# Mutating a minibinder against 4-carboxymethyl-4-methylbutenolide mutase

The target is 4-carboxymethyl-4-methylbutenolide mutase from Pseudomonas reinekei.

Target sequence: MIRILYLLVKPESMSHEQFRKECVVHFQMSAGMPGLHKYEVRLVAGNPTDTHVPYLDVGRIDAIGECWFASEEQYQVYMESDIRKAWFEHGKYFIGQLKPFVTEELV

Starting binder sequence: NNEEKRKKVLRFLLDFMQEEMQEAQEEGFSERLIKKAYAFFLSLLAKIIDEYLDKGIFNEELDKKVKKLMEKFEEFIKELAKENEKEKKEQ

Modelled complex:
Amino acid sequence: MIRILYLLVKPESMSHEQFRKECVVHFQMSAGMPGLHKYEVRLVAGNPTDTHVPYLDVGRIDAIGECWFASEEQYQVYMESDIRKAWFEHGKYFIGQLKPFVTEELV
Amino acid sequence: NNEEKRKKVLRFLLDFMQEEMQEAQEEGFSERLIKKAYAFFLSLLAKIIDEYLDKGIFNEELDKKVKKLMEKFEEFIKELAKENEKEKKEQ
Repeated sequence: MIRILYLLVKPESMSHEQFRKECVVHFQMSAGMPGLHKYEVRLVAGNPTDTHVPYLDVGRIDAIGECWFASEEQYQVYMESDIRKAWFEHGKYFIGQLKPFVTEELV
Repeated sequence: NNEEKRKKVLRFLLDFMQEEMQEAQEEGFSERLIKKAYAFFLSLLAKIIDEYLDKGIFNEELDKKVKKLMEKFEEFIKELAKENEKEKKEQ
């Protein structure tokens, strides 16, 4: 399983309420994505403050998204799809900044 | 400018899509049919993006194509509604 994690920052011009609605729309559209096994999005509700490890200072993150792909072949189907390109156009509309991470399962 | 025109067209089509998909969900479309509808809409939207928006074309030809997209999607939803009724009767 290939998993890509995304940190999302809303555009400065967009309200948190509108951003929340666009996240739901983006999730609903993901049902039509070829090659995509699963999509999930979570809003950042807060930052815990009681840890012994220094915090990373990266500014506000508004949401965390994640895509799952069953195989490299399915990931290539997704990446080559015109449907994905249209989905990403919606992404450009409601995402001000994006940081993607390709992850590796450890446990 | 072209970025503002682009956003306006995308917002319009996405709002149209959401209205149609809400109606489909209220009619009890199966998950399979919902998936088909989103995939079809996005394929039509991709063509509008490639042929018009990415080329900076925001004229009467785009307007006609947007109207045609909406007609095609509505017709597709009607066909899925027939399939949905058949699925319900066979359960």

All structures and binding outcomes here are computed predictions, not measurements.

## Glu23Lys

Q: Briefly, what does Glu23Lys do to binding?

A: It improves predicted binding, and this mutant becomes the baseline. Position 23, in binder helix 1, makes no stable target contact as either glutamate or lysine. Reversing the charge may benefit the helix or the binder's overall electrostatics, but no contact explains the gain.

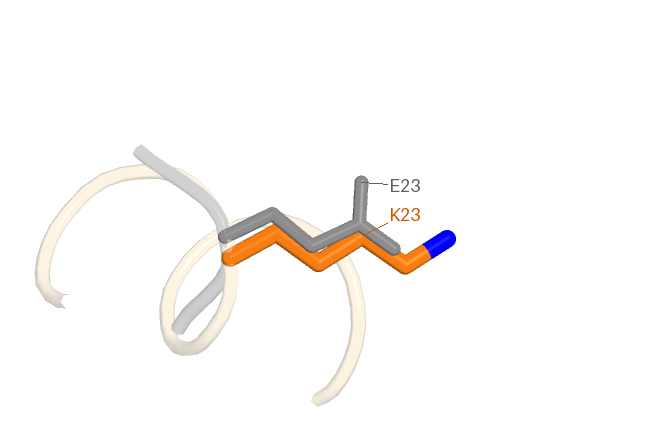
Binder mutation Glu23Lys, with the old side chain gray and the new one orange; target residues, blue in close-ups, are too distant to appear here. These views use one predicted model apiece and draw its polar contacts as dashes; the discussion ignores those that don't recur across predictions.

## Leu42Tyr

Q: What would you expect from Leu42Tyr?

A: Expect much weaker binding, so the baseline keeps leucine. Leu42, in binder helix 2, rests against the target's hydrophobic Met29, Ile83 and Ala86. With tyrosine, the binder cannot be placed reliably on the target. A large ring with a polar hydroxyl probably fits this patch poorly.

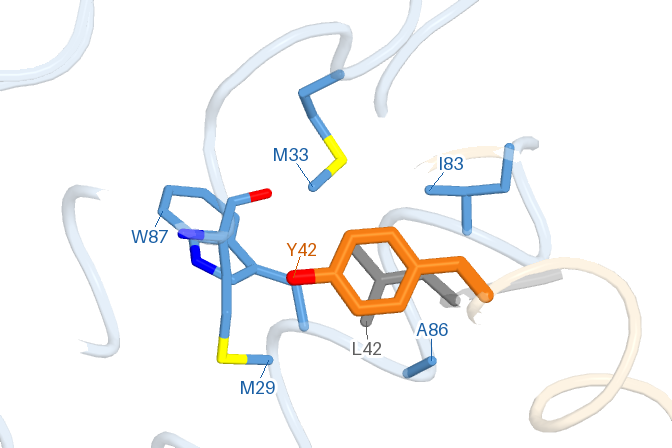
Binder mutation Leu42Tyr with target Met29, Met33, Ile83, Ala86 and Trp87.

## Asp50Tyr

Q: Suppose Asp50Tyr is introduced. What happens to binding?

A: Little change is predicted, and the baseline stands. Asp50, in binder helix 2, lies near another negative charge, target Asp82. Tyrosine removes that pairing but finds no lasting contact of its own, suggesting that relief of this repulsion is not enough to help.

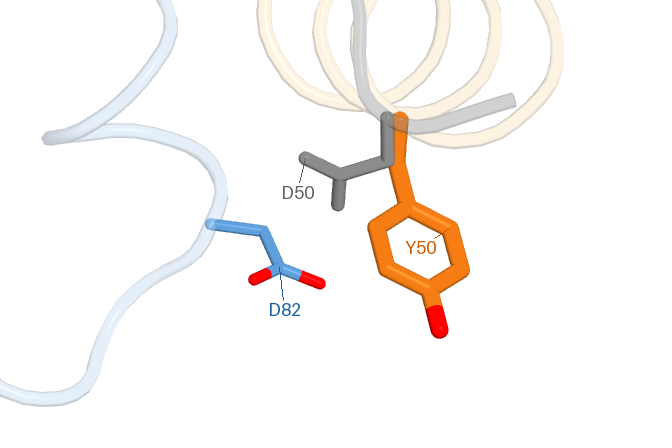
Binder mutation Asp50Tyr with target Asp82.

## Arg6His

Q: Does Arg6His strengthen the binder's hold on the target?

A: No, predicted binding stays roughly level, and arginine remains. In binder helix 1, Arg6 forms a salt bridge with target Glu89, which histidine replaces with a hydrogen bond. Among other shifts, binder Lys7 takes over from Arg11 in packing against target Tyr93. A polar contact may be enough at position 6.

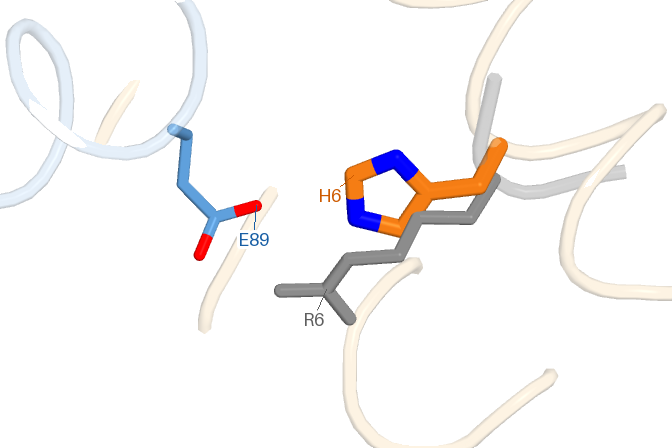
Binder mutation Arg6His with target Glu89.

## Glu90Gln

Q: After Glu90Gln, how well does the binder bind?

A: About as well as before in the prediction, so the mutation is dropped. Neither side chain at this site in binder helix 3 engages the target consistently, which may be why removing the charge matters little.

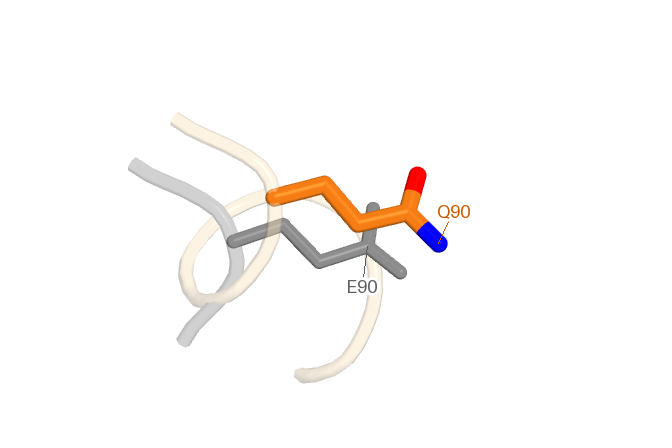
Binder mutation Glu90Gln, with no target residue near enough to show.

## Met17Leu

Q: In short, how does Met17Leu affect binding?

A: It has almost no predicted effect, and methionine stays. Met17, in binder helix 1, lies against target Met29, which the shorter leucine only grazes. The closer contact may add little, since other binder residues also cover target Met29.

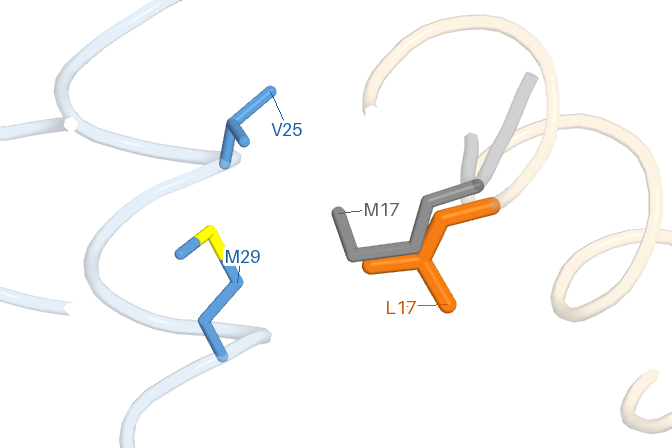
Binder mutation Met17Leu with target Val25 and Met29.

## Ile49Lys

Q: What would you expect if the binder carried Ile49Lys?

A: Expect roughly unchanged binding, leaving the baseline as it is. Ile49, in binder helix 2, touches target Ala86 and Glu89. Lysine keeps only the Glu89 contact and forms no salt bridge despite the opposite charge. Elsewhere, binder Gln18 gains a hydrogen bond to target Gln28, while binder Arg6 approaches the like-charged target Lys92. Gains and losses may cancel.

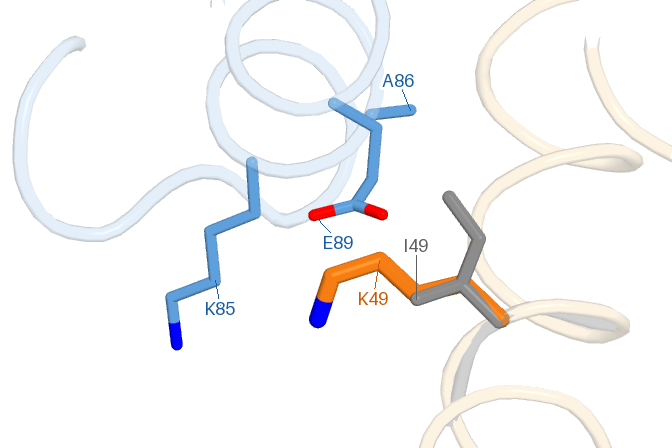
Binder mutation Ile49Lys with target Lys85, Ala86 and Glu89.

## Ala46Met

Q: Suppose Ala46Met is made. How does binding respond?

A: It is predicted to weaken, so alanine is retained. Ala46, in binder helix 2, sits against target Asp82, and methionine also reaches target Lys85 and Ala86. However, binder Leu45 and Ile49 lose target Ala86, and binder Ser43 loses target Ile83. The longer side chain seems to prop its neighbours away from the surface.

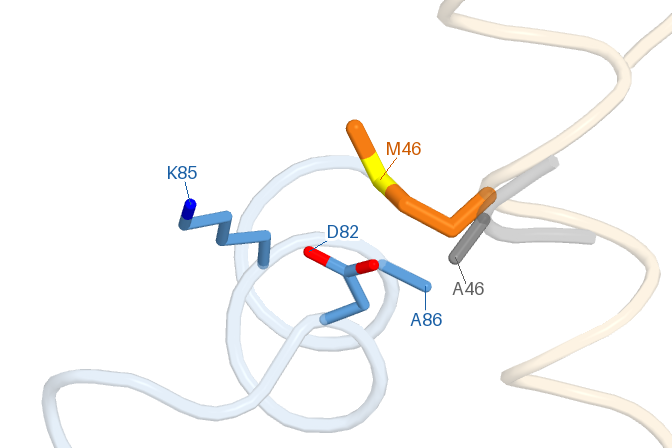
Binder mutation Ala46Met with target Asp82, Lys85 and Ala86.

## Leu42Ile

Q: Does Leu42Ile tighten the binder's grip?

A: No, predicted binding gets weaker, and leucine stays. Isoleucine keeps target Met29 and Ile83 but loses Ala86. Binder Ala39 also loses target Gly32, and binder Leu14 trades target Met29 for Tyr93. Isoleucine matches leucine in size but branches nearer the backbone, so shape may be the difficulty.

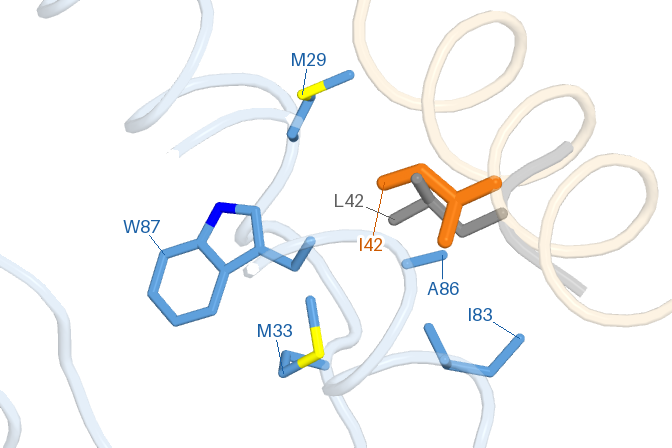
Binder mutation Leu42Ile with target Met29, Met33, Ile83, Ala86 and Trp87.

## Gln25Lys

Q: With Gln25Lys in place, how well does the binder bind?

A: About as well as the baseline, by prediction, and the mutation is not kept. Gln25, in binder helix 1, has no regular target partner, and lysine merely brushes target Gln28. So light a touch from a flexible side chain probably adds little.

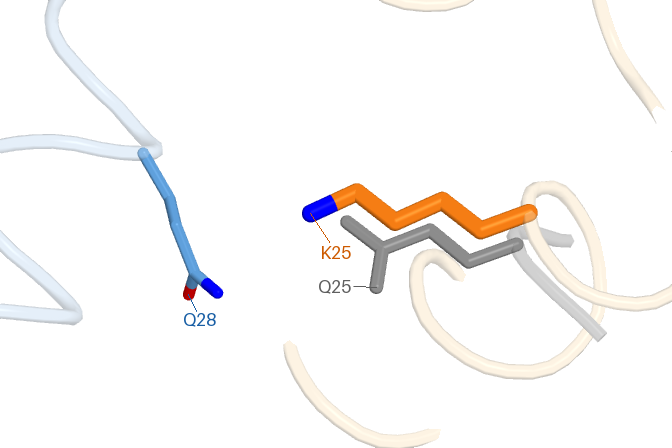
Binder mutation Gln25Lys with target Gln28.

## Tyr38Ser

Q: Briefly, what does Tyr38Ser mean for binding?

A: It severely impairs predicted binding, so tyrosine remains. Tyr38, in binder helix 2, lies across target Gln28 and Met29. Serine gives up that packing for a hydrogen bond to the backbone of target Met29, which apparently cannot replace the broad surface of an aromatic ring.

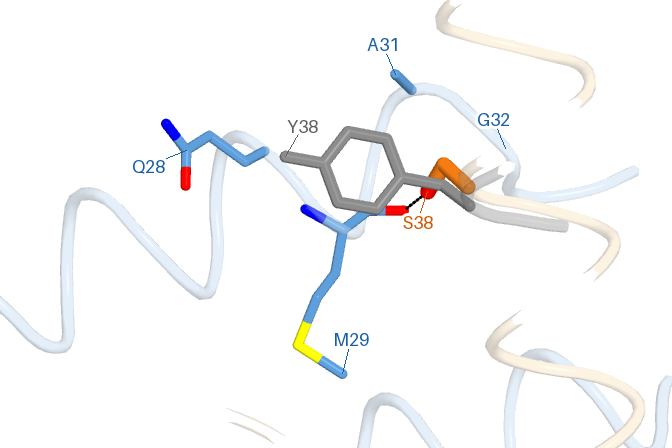
Binder mutation Tyr38Ser with target Gln28, Met29, Ala31 and Gly32.

## Lys7His/Gln25Lys

Q: What would you expect from Lys7His/Gln25Lys?

A: Expect similar binding, and neither mutation is carried forward. Both lie in binder helix 1, at sites with no steady target partner in the baseline. His7 packs against target Tyr93 and hydrogen-bonds to it, while Lys25 skims target Gln28. Binder Arg11 loses its own packing on that tyrosine, so histidine may simply replace an existing contact.

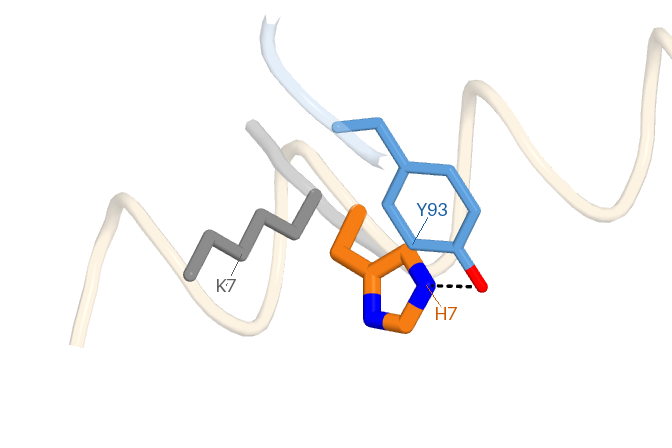
Binder mutation Lys7His with target Tyr93.

## Leu42Val

Q: Suppose the binder acquires Leu42Val. What happens to binding?

A: Hardly any change is predicted, and the baseline keeps leucine. Like isoleucine, valine holds target Met29 and Ile83 but loses Ala86, with similar shifts elsewhere. It also branches near the backbone, so neither branching nor the lost contact alone accounts for isoleucine's result. The contacts leave the difference unexplained.

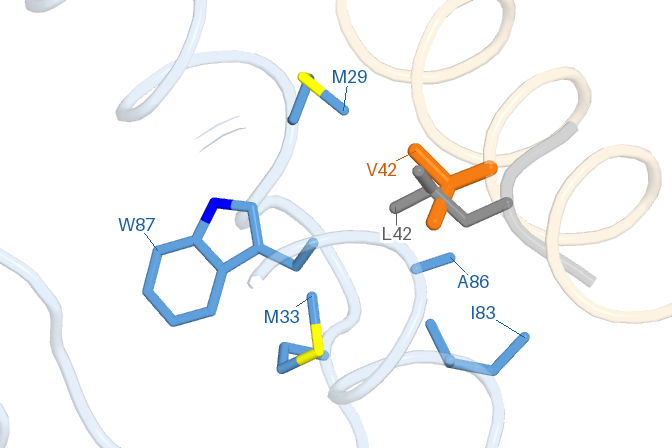
Binder mutation Leu42Val with target Met29, Met33, Ile83, Ala86 and Trp87.

## Gln25Tyr/Asp63Glu

Q: Does Gln25Tyr/Asp63Glu strengthen the binder's hold?

A: Yes, it strengthens predicted binding, and both mutations join Glu23Lys in the baseline. Tyr25, in binder helix 1, just reaches target Gln28, which also gains a hydrogen bond from binder Gln18. Position 63, in binder helix 3, has no stable target contact before or after. The ring may help cover the interface edge, but neither mutation is tried alone, so neither can take the credit.

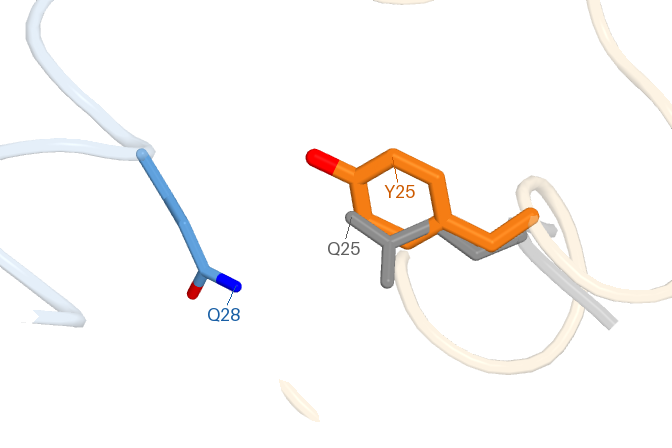
Binder mutation Gln25Tyr with target Gln28.

## Leu45Tyr/Asp50Gln

Q: After Leu45Tyr/Asp50Gln, how well does the binder bind?

A: Less well in the prediction, so both mutations are discarded. In binder helix 2, Tyr45 meets target Ala86 as leucine does, and Gln50 replaces the like-charge pairing with target Asp82 by a faint touch. In binder helix 1, Leu10 loses target Glu89, and Arg11 loses its packing and hydrogen bond with target Tyr93. The bulkier ring may tilt the binder, though the two mutations' effects cannot be separated.

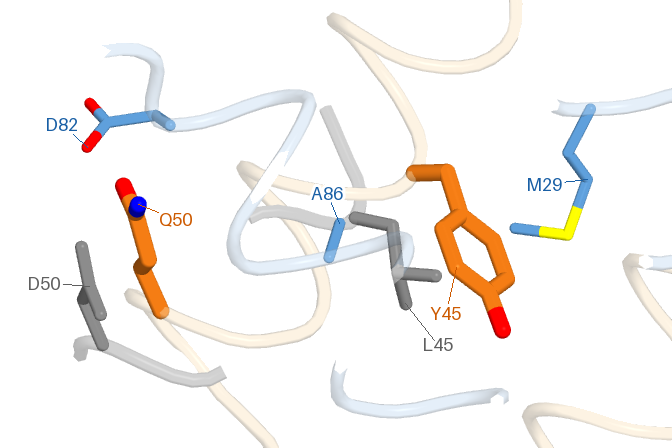
Binder mutations Leu45Tyr/Asp50Gln with target Met29, Asp82 and Ala86.

## Glu20Lys/Gly28Glu

Q: In brief, how does Glu20Lys/Gly28Glu affect binding?

A: It leaves predicted binding about the same, and neither mutation is adopted. Binder positions 20, in helix 1, and 28, in a loop, make no lasting target contact before or after. Charge changes away from the interface do not always help.

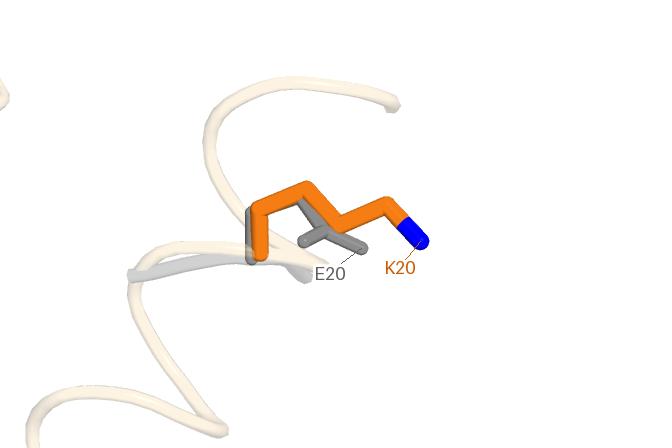
Binder mutation Glu20Lys, with no target residue close enough to appear.

## Glu3Lys/Leu53Phe

Q: What would you expect if Glu3Lys/Leu53Phe were applied?

A: Expect stronger binding, and both mutations enter the baseline. Phe53, in binder helix 2, lightly touches target Glu89, where leucine has no steady contact. Position 3, in binder helix 1, stays out of regular contact. Binder Arg11 and Gln18 lose hydrogen bonds to target Tyr93 and Gln28, respectively, so the contacts do not readily explain the gain. The ring, added positive charge against a partly acidic site, or both may contribute.

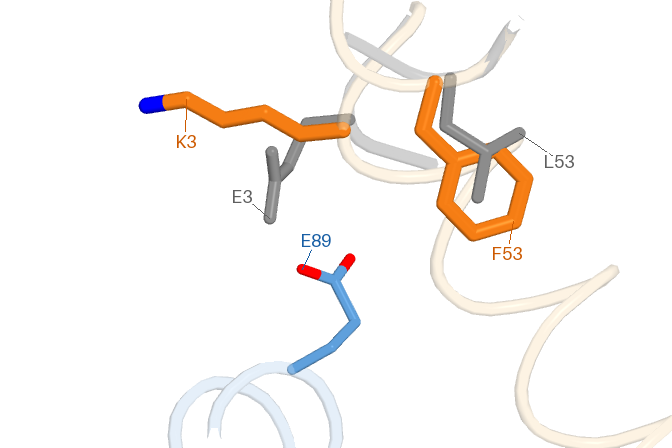
Binder mutations Glu3Lys/Leu53Phe with target Glu89.

## Gln18Val/Ala39His

Q: Suppose Gln18Val/Ala39His is introduced. What becomes of binding?

A: Little change is predicted, and the baseline stands. In binder helix 1, Gln18 grazes target Val25 and Gln28, while valine grazes only Val25. In binder helix 2, His39 keeps alanine's contact with target Gly32, hydrogen-bonds to its backbone and reaches target Ile83. However, target Lys85 loses packing with binder Asp50 and a salt bridge with binder Asp54, possibly offsetting those gains.

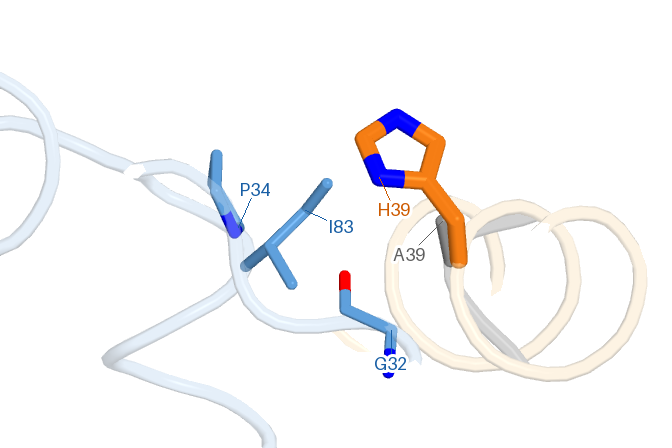
Binder mutation Ala39His with target Gly32, Pro34 and Ile83.

## Glu3Lys/Glu23Lys/Gln25Tyr/Leu53Phe/Asp63Glu

The best design carries these five mutations. Its predicted binding is far better than the starting binder's, and its interface is modelled with confidence.

Final binder sequence: NNKEKRKKVLRFLLDFMQEEMQKAYEEGFSERLIKKAYAFFLSLLAKIIDEYFDKGIFNEELEKKVKKLMEKFEEFIKELAKENEKEKKEQ

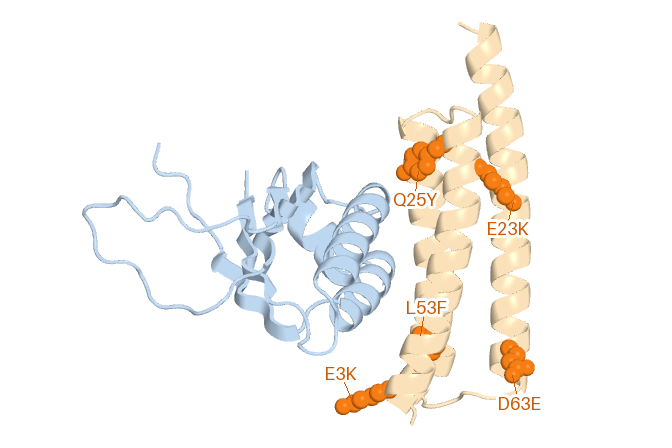
The final complex, with the target pale blue, the binder pale orange and side chains that differ from the start as orange spheres.

## What this target wants from a binder

The predictions favor a hydrophobic centre. Binder Leu14, Met17, Tyr38 and Leu42 gather around target Met29, while binder Leu42, Leu45 and Ile49 cover target Ala86. The clearest preferences in the binder are a broad ring at 38, a small side chain at 46 and leucine at 42, where valine is tolerated.

Around this centre, the favored design pairs opposite charges: binder Arg6 with target Glu89, binder Arg11 with target Glu22, and binder Asp50 and Asp54 with target Lys85. Binder Lys7, Leu10 and Arg11 lie against target Tyr93. Binder positions 6, 17, 49 and 50 each tolerate the single replacement tried.

The predictions disfavor serine at binder position 38, tyrosine or isoleucine at 42, methionine at 46, and Leu45Tyr/Asp50Gln together. They favor leaving the centre intact and adjusting the binder's edges and outer surface, with lysine at 23, Tyr25 paired with Glu63, and Lys3 paired with Phe53.